Q: The target is an Lsr2 family protein from Actinomycetes, possibly just one domain. Its surface mixes hydrophobic side chains with charged ones, so how does a small helical binder cover the first kind without stranding the second away from water?

Target sequence: MATKTFTELVDDLDGSKADLTVSFSLEGVDYEIDLSNAHVEELHADMTKWIVAARRVGGRARRSSRTPSSAKETAKIRKWALENNYNVSDRGRIAAEVREAYYAAHEG

Starting minibinder, 82 residues: SKKEEERARAFEELLDDVIAEAYEVMDEMEENGISEDGEDNFYDFLIDILENGFAQGMSIESIRRIARVVIEAAKQVIKERQ

Predicted structure:
């Protein structure tokens, strides 16, 4: 007979339902904490001022999985499309025909 | 599955929108004397938490709220330098 183990994540601060395990390091010590959505939001909002103010040391940290160059290209296409009277939303995907028009206008 | 494909598609749309907004914030950071390191730190911090939330199965709406609070916190840091 097989046995199933059920694990329920609980928020380490107050015992409510946890939605995410967050890993962080401070002064060379690694921590993990299980948090509800509300506490995840609070933690990351609180950390942002420190992150923005910090400098990187010991070489460049890894980039996230999606690079700024990809995001810059999408922003360029959207800005160009608006300037050229294409119907683009301020959110969501840029239509394939708009992307094709952008690249055609910028050949060569 | 179809449900997971829809979730992944929704996440990519969210991520595209967040990245575009993040670049606007980073431009404003530069205008207000925040270093290139600060910009890169903000970007990596923001994108990494969204991808971690997605990987751990958070709903897209919950991920969107996290992106919003980080972006608003970054805007507050900029405002305090003005």
């Amino acid at each position: 007979m097989a046995t199933k183990t059920f694990t329920e994540l609980v928020d380490d601060l107050d015992g409510s339902k946890a939605d995410l395990t967050v890993s962080f390091s401070l002064e060379g010590v690694d921590y993990e904490i299980d948090l509800s959505n509300a506490h995840v939001e609070e933690l990351h909002a609180d950390m942002t001022k420190w992150i923005v103010a910090a400098r990187r040391v010991g070489g460049r940290a890894r980039r996230s999985s999606r690079t700024p160059s990809s995001a810059k290209e999408t922003a360029k296409i959207r800005k160009w499309a608006l300037e050229n009277n294409y119907n683009v939303s301020d959110r969501g995907r840029i239509a394939a025909e708009v992307r094709e028009a952008y690249y055609a206008a910028h050949e060569g | 599955s179809k449900k997971e494909e829809e979730r992944a598609r929704a996440f990519e749309e969210l991520l595209d929108d967040v990245i575009a907004e993040a670049y606007e914030v980073m431009d404003e950071m530069e205008e207000n004397g925040i270093s290139e390191d600060g910009e890169d730190n903000f970007y990596d911090f923001l994108i990494d938490i969204l991808e971690n939330g997605f990987a751990q199965g958070m709903s897209i709406e919950s991920i969107r709220r996290i992106a919003r609070v980080v972006i608003e916190a970054a805007k507050q840091v900029i405002k305090e330098r003005q």

A: Its second and third helices lie against a target helix and a neighboring strand, with polar side chains reaching toward an arginine-rich loop. All structures and changes in binding here are predictions, not measurements. Mutations are in the binder, and each mutant is compared with the parent sequence, the best design up to that point.

Q: What does Ile49→Phe + Val69→Ala do? Ile49, in the second helix, rests on target His44, and Val69, in the third, on target Glu41 and Ala45.

A: It ranks higher and becomes the parent sequence. Phe49 keeps target His44 and also reaches Leu20, while Ala69 retains only target Glu41. The ring probably helps by spanning helix and strand, though neither mutation is tested alone.

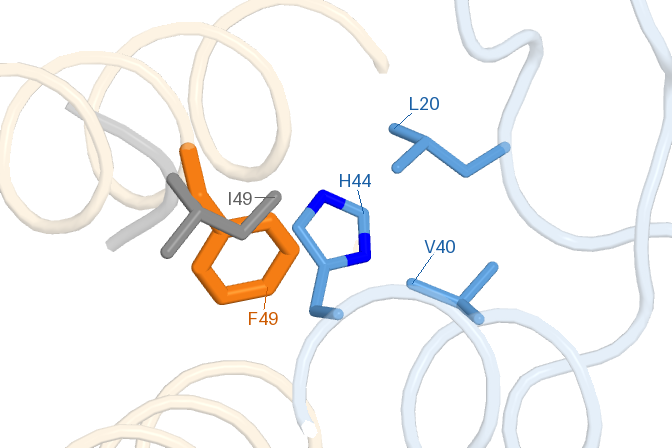
Ile49→Phe beside target Leu20, Val40 and His44, with the old side chain gray, the new one orange and target residues blue. The close-ups each come from a single predicted structure, whose polar contacts are dashed; a bond that most other predictions lack is treated as absent in the text.

Q: And Glu4→Met + Val70→Ile? Glu4 has no lasting contact, and Val70 lies against target His44.

A: This mutant ranks far lower, with no reliable binding arrangement predicted. That leaves no contacts to explain the drop.

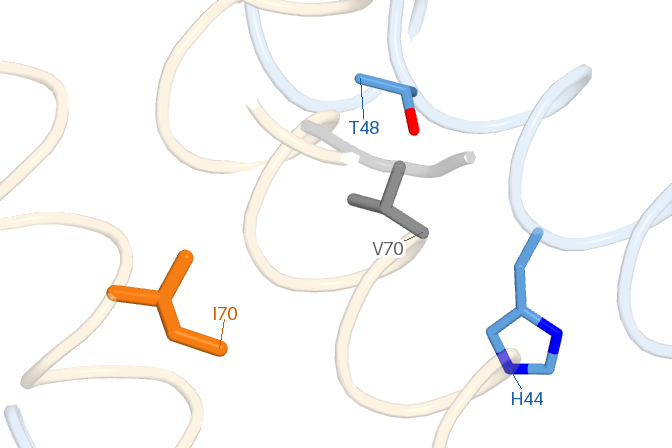
Val70→Ile, overlaid on the earlier pose, with target His44 and Thr48.

Q: Asp40 makes a backbone hydrogen bond to target Arg56, Ile47 touches target Ser64, and Gln56 contacts target Leu20 and hydrogen-bonds to Thr21's backbone. What about Asp40→Trp + Ile47→Asn + Gln56→Tyr?

A: Lower. The binder shifts, Trp40 meets target Arg60, Asn47 grazes target Arg66, and Tyr56 lies on target Asp19 and Leu20. The lost hydrogen bonds may outweigh the added aromatic surface.

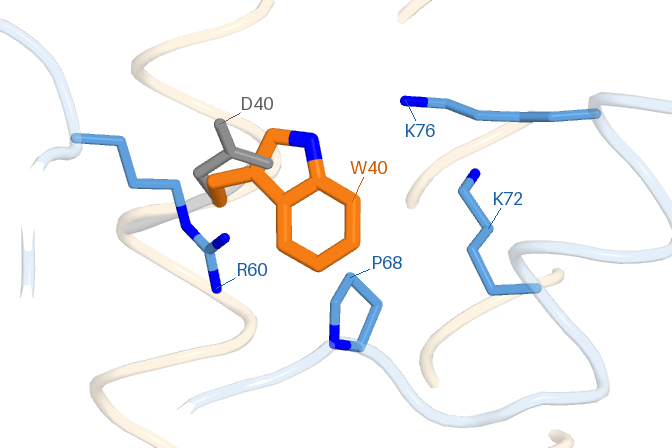
Asp40→Trp, with the old binder overlaid on the new pose, near target Arg60, Pro68 and Lys72.

Q: How does Glu36→Val + Ser62→Phe + Ile66→Val fare? Glu36 forms a salt bridge with target Arg60, Ser62 hydrogen-bonds to target Asn37, and Ile66 covers target Val40 and Glu41.

A: The mutant ranks lower. Val36 has no stable partner, Phe62 sits on target Asn37 and Val40, and Val66 touches target Glu41 and His44. Giving up the polar pairings plausibly costs, as may Phe49 and Gln56 leaving target Leu20.

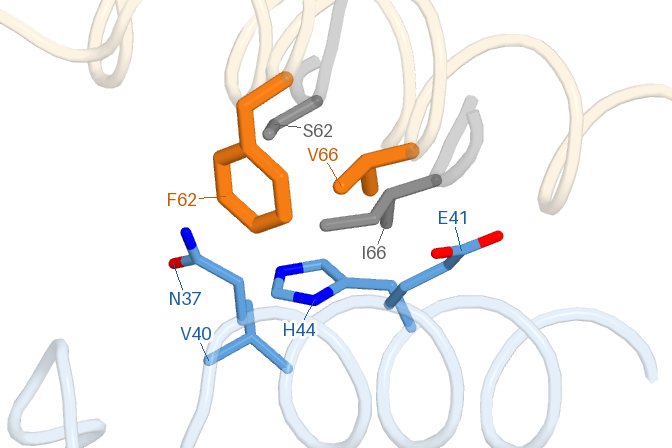
Ile66→Val and Ser62→Phe with target Asn37, Val40, Glu41 and His44.

Q: Take Ala20→Leu + Arg65→Gln + Val70→Ala. Ala20 skims target Pro68 and Lys72, Arg65 leans on target Glu41, and Val70 on target His44.

A: It comes out lower. Leu20 finds no regular contact, Gln65 only brushes target Glu41, and Ala70 still touches target His44. Thinner packing along the third helix, with a positive charge removed beside a glutamate, could be responsible.

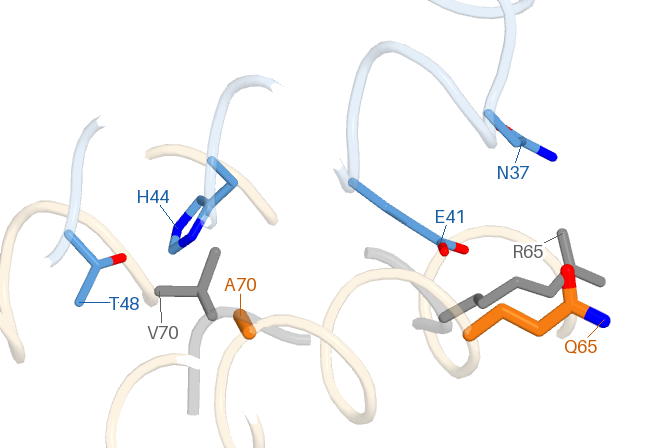
Val70→Ala and Arg65→Gln with target Asn37, Glu41, His44 and Thr48.

Q: Gly38 is just within reach of target Ile51, Val52 and Ala54, and Gly53 of target Leu20. What happens with Gly38→Phe + Gly53→Phe?

A: The ranking is far lower. Phe38 meets target Val52 and Ala53, and Phe53 meets target Leu20, Val40 and His44, but the binder moves, pulling Met29 and Ile34 off target Val52. At least one ring is probably too large for its space.

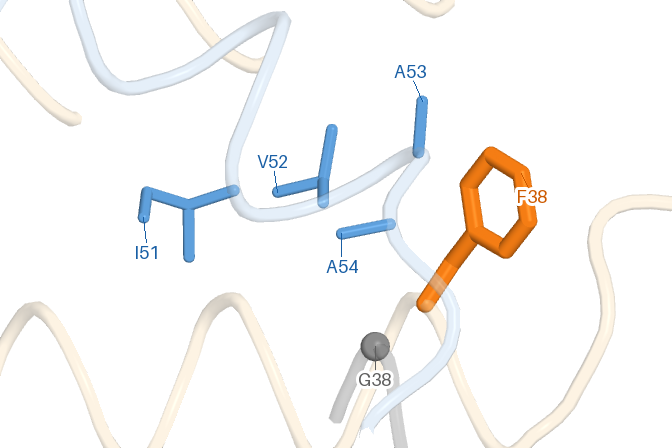
Gly38→Phe with target Ile51, Val52, Ala53 and Ala54.

Q: What about Asp17→Tyr + Ala20→Gly + Phe49→Pro? Asp17 has no consistent partner, Ala20 grazes target Pro68 and Lys72, and Phe49 spans target Leu20 and His44.

A: Far lower, and no dependable complex emerges. Proline removes the ring and lacks the backbone NH a helix needs, making it the likeliest cause, although glycine also destabilizes helices.

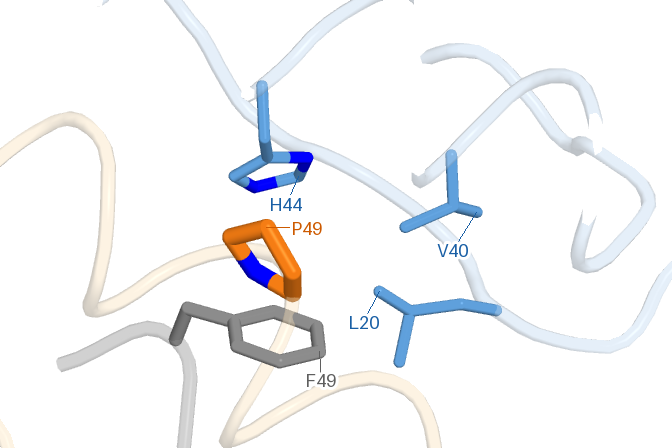
Phe49→Pro, overlaid on the earlier pose, with target Leu20, Val40 and His44.

Q: Glu12 pairs with target Arg66, Phe45 nestles against target His44, Met47 and Ile51, and Asn52 brushes target Leu20 and Thr21. Where does Glu12→Tyr + Phe45→Tyr + Asn52→Leu land?

A: Below the parent sequence. In a shifted pose, Tyr45 hydrogen-bonds to target His44 and keeps Ile51 but loses Met47. Tyr12 and Leu52 hold no lasting contacts. The hydroxyl may suit this hydrophobic patch poorly, but the lost salt bridge could also matter.

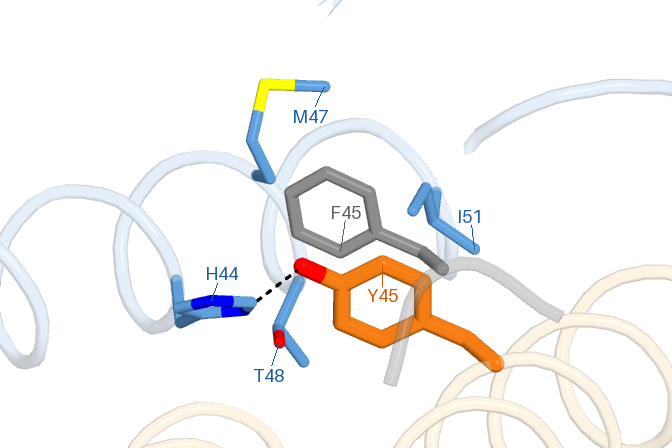
Phe45→Tyr with target His44, Met47, Thr48 and Ile51.

Q: And Asp27→Gln + Ile34→Tyr + Asn41→Leu? Asp27 has no regular partner, and Ile34 touches target Val52. Asn41 hydrogen-bonds to target Arg56 and the backbone of target Ile51 and Ala54.

A: That mutant ranks lower. Gln27 stays unengaged, Tyr34 keeps target Val52, and Leu41 lies along target Ala54, Arg55 and Arg56 as the binder moves. Leucine resembles asparagine in shape but cannot make its hydrogen bonds, the likely cost.

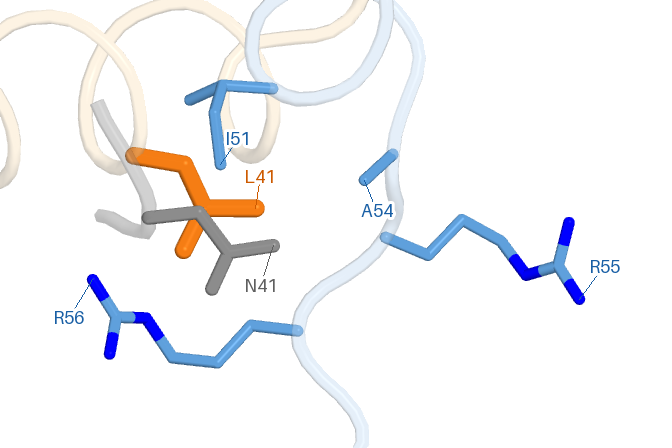
Asn41→Leu with target Ile51, Ala54, Arg55 and Arg56.

Q: Glu36 pairs with target Arg60, and Val70 rests on target His44. What does Glu36→Trp + Val70→Ser do?

A: It ranks far lower. Trp36 settles on nothing, and Ser70 trades target His44 for a hydrogen bond to Thr48. That bond apparently fails to repay the lost salt bridge and nonpolar packing.

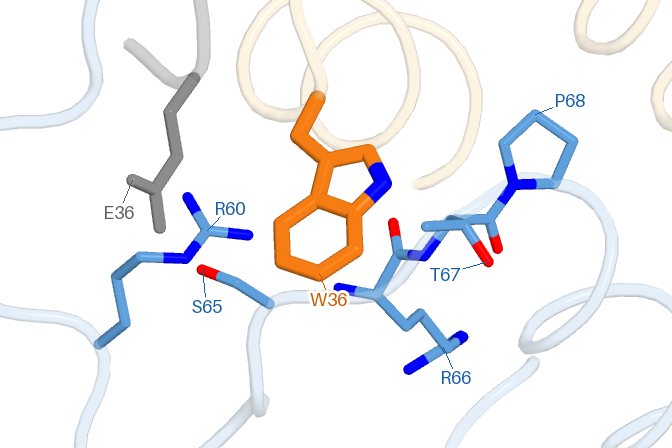
Glu36→Trp near target Arg60, Ser65, Arg66 and Pro68.

Q: Consider Asp40→Gln + Met58→Lys. Asp40 has its backbone hydrogen bond to target Arg56, and Met58, in a loop, lies on target Leu20.

A: The result is far lower. Gln40 only skims target Arg56 and Arg63. Lys58 stays on target Leu20, but Phe49 loses target Leu20 and His44. Adding a charge beside leucine and removing a negative charge near arginines could both hurt.

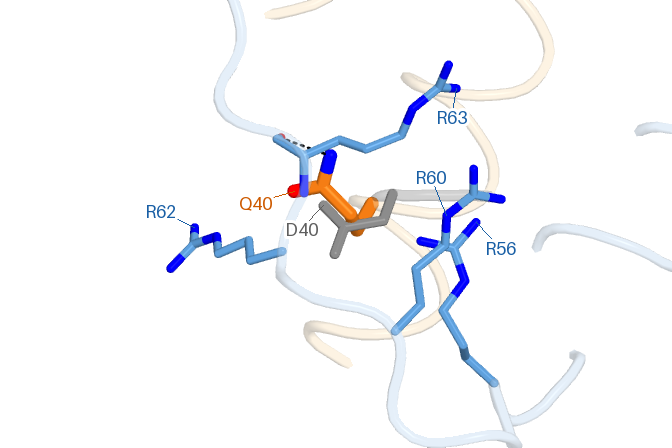
Asp40→Gln with target Arg56, Arg60, Arg62 and Arg63.

Q: What of Ser62→Ala + Ala67→Lys + Val77→Ile? Ser62 hydrogen-bonds to target Asn37, Ala67 has no stable contact, and Val77 touches target Lys49 and Val52.

A: This one falls far below the parent sequence. Ala62 merely grazes target Asn37, Lys67 has no partner, and Ile77 adds target Thr48. The missing hydroxyl may contribute, but the contacts hardly explain so large a drop.

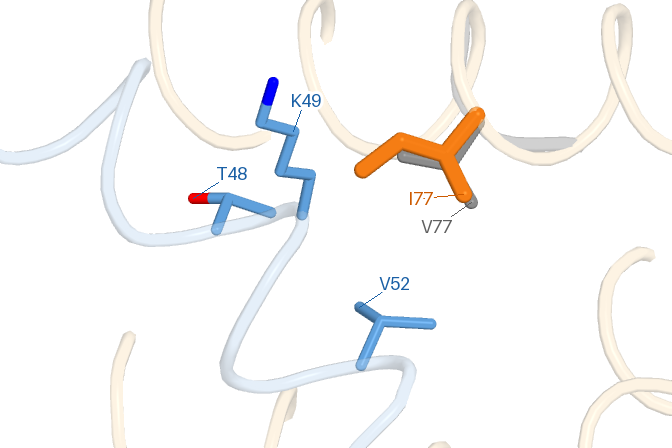
Val77→Ile, with the old binder overlaid on the new pose, beside target Thr48, Lys49 and Val52.

Q: How about Asp40→Glu + Gly53→Ala + Ile66→Thr? Asp40 makes its backbone bond to target Arg56, Gly53 skims target Leu20, and Ile66 covers target Val40 and Glu41.

A: It ranks higher, and all three mutations pass into the parent sequence. Glu40 just brushes target Arg56 and Arg63, Ala53 rests on target Leu20, and Thr66 meets target Glu41 and His44. As the binder shifts, Phe49 gains target Val40, and Asp44 replaces Glu12 as the partner of target Arg66. Alanine plausibly fills a small gap and steadies the helix, while threonine may suit its polar neighbors, but the credit cannot be divided.

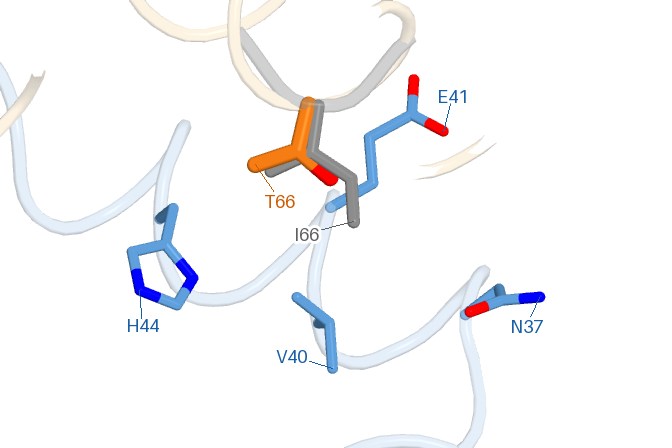
Ile66→Thr, with the old binder overlaid on the new pose, beside target Asn37, Val40, Glu41 and His44.

Q: Asp37 lies against target Arg55 and hydrogen-bonds to Arg56's backbone, Gly38 grazes target Ile51, Val52 and Ala54, and Thr66 touches target Glu41 and His44. What follows from Asp37→Ser + Gly38→Met + Thr66→Val?

A: A lower ranking. Ser37 loses hold, Met38 presses on target Val52 and Ala53, and Val66 adds target Val40. As with Phe38, the binder moves and Met29 and Ile34 leave target Val52, suggesting little room at position 38. Losing the aspartate may also cost.

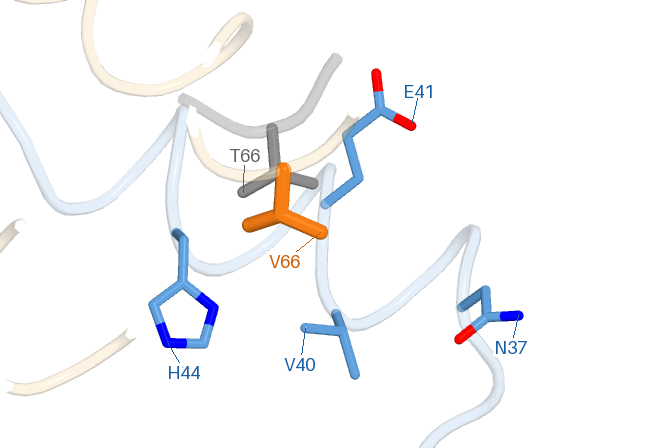
Thr66→Val with target Asn37, Val40, Glu41 and His44.

Q: And Ala8→Met + Leu50→Met + Val70→Ile? Of the old residues, only Val70 has a steady contact, with target His44.

A: It ranks about level, so the parent sequence stays. Neither methionine engages, and Ile70 keeps target His44, although the pose shifts and Asp44 loses target Arg66. Isoleucine thus seems tolerable here, despite the earlier drop in a different background.

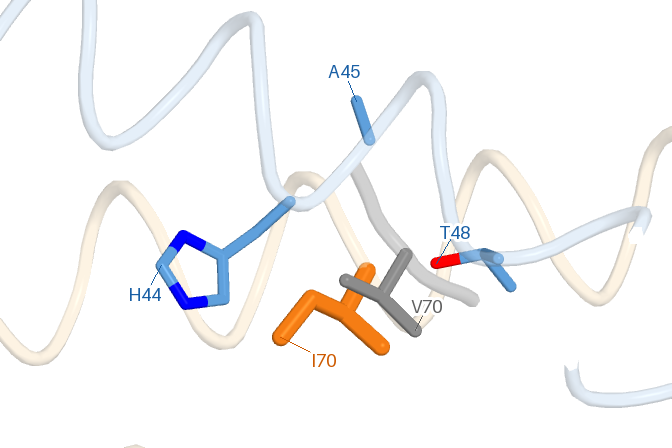
Val70→Ile with target His44, Ala45 and Thr48.

Q: What about Glu4→Met + Glu6→Arg + Ala8→Met, at first-helix positions with no lasting target contact?

A: The ranking is essentially unchanged, and the parent sequence is retained. The new side chains also stay clear of the target, probably why they matter little. The earlier drop with Glu4→Met + Val70→Ile remains unexplained.

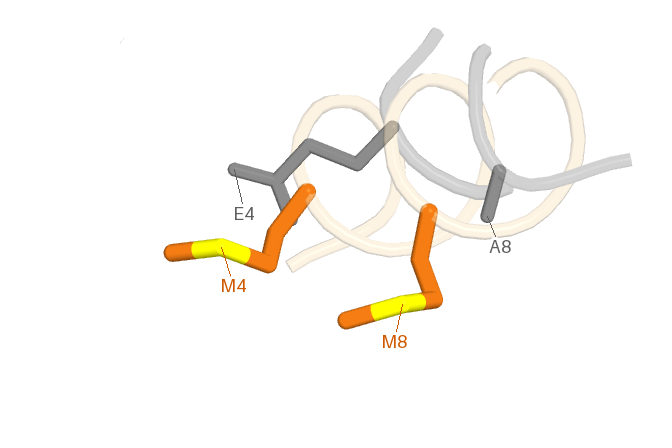
Ala8→Met and Glu4→Met, with no target residue close enough to draw.

Q: Which design is best overall?

A: The one carrying Asp40→Glu + Ile49→Phe + Gly53→Ala + Ile66→Thr + Val69→Ala. It ranks far higher than the start, with a confidently predicted interface.

Final sequence: SKKEEERARAFEELLDDVIAEAYEVMDEMEENGISEDGEENFYDFLIDFLENAFAQGMSIESIRRTARAVIEAAKQVIKERQ

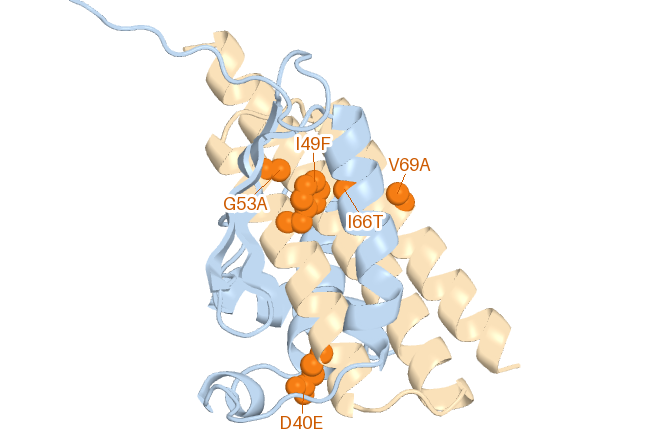
The whole final complex, with the target pale blue, the binder pale orange and side chains that differ from the start as orange spheres.

Q: So what does this target want from a binder?

A: The predictions favor an aromatic center, with Phe45 on target His44, Met47 and Ile51, and Phe49 across target Leu20, Val40 and His44. Around it they favor close-fitting side chains: Ala53 and Met58 on target Leu20, Thr66 by target Glu41 and His44, valine or isoleucine at binder position 70, and Met29 and Ile34 on target Val52.

At the edges they favor specific polar partners: Asn41 for the backbone of target Ile51 and Ala54, Gln56 for that of target Thr21, Ser62 for target Asn37, and acidic residues such as Asp37 and Asp44 facing the arginine-rich loop.

They disfavor bulk at binder position 38, a ring at 53, proline in the second helix, lysine at 58, and hydrophobic replacements for residues making hydrogen bonds or salt bridges. Because the mutations come in groups, each single-position preference remains an inference.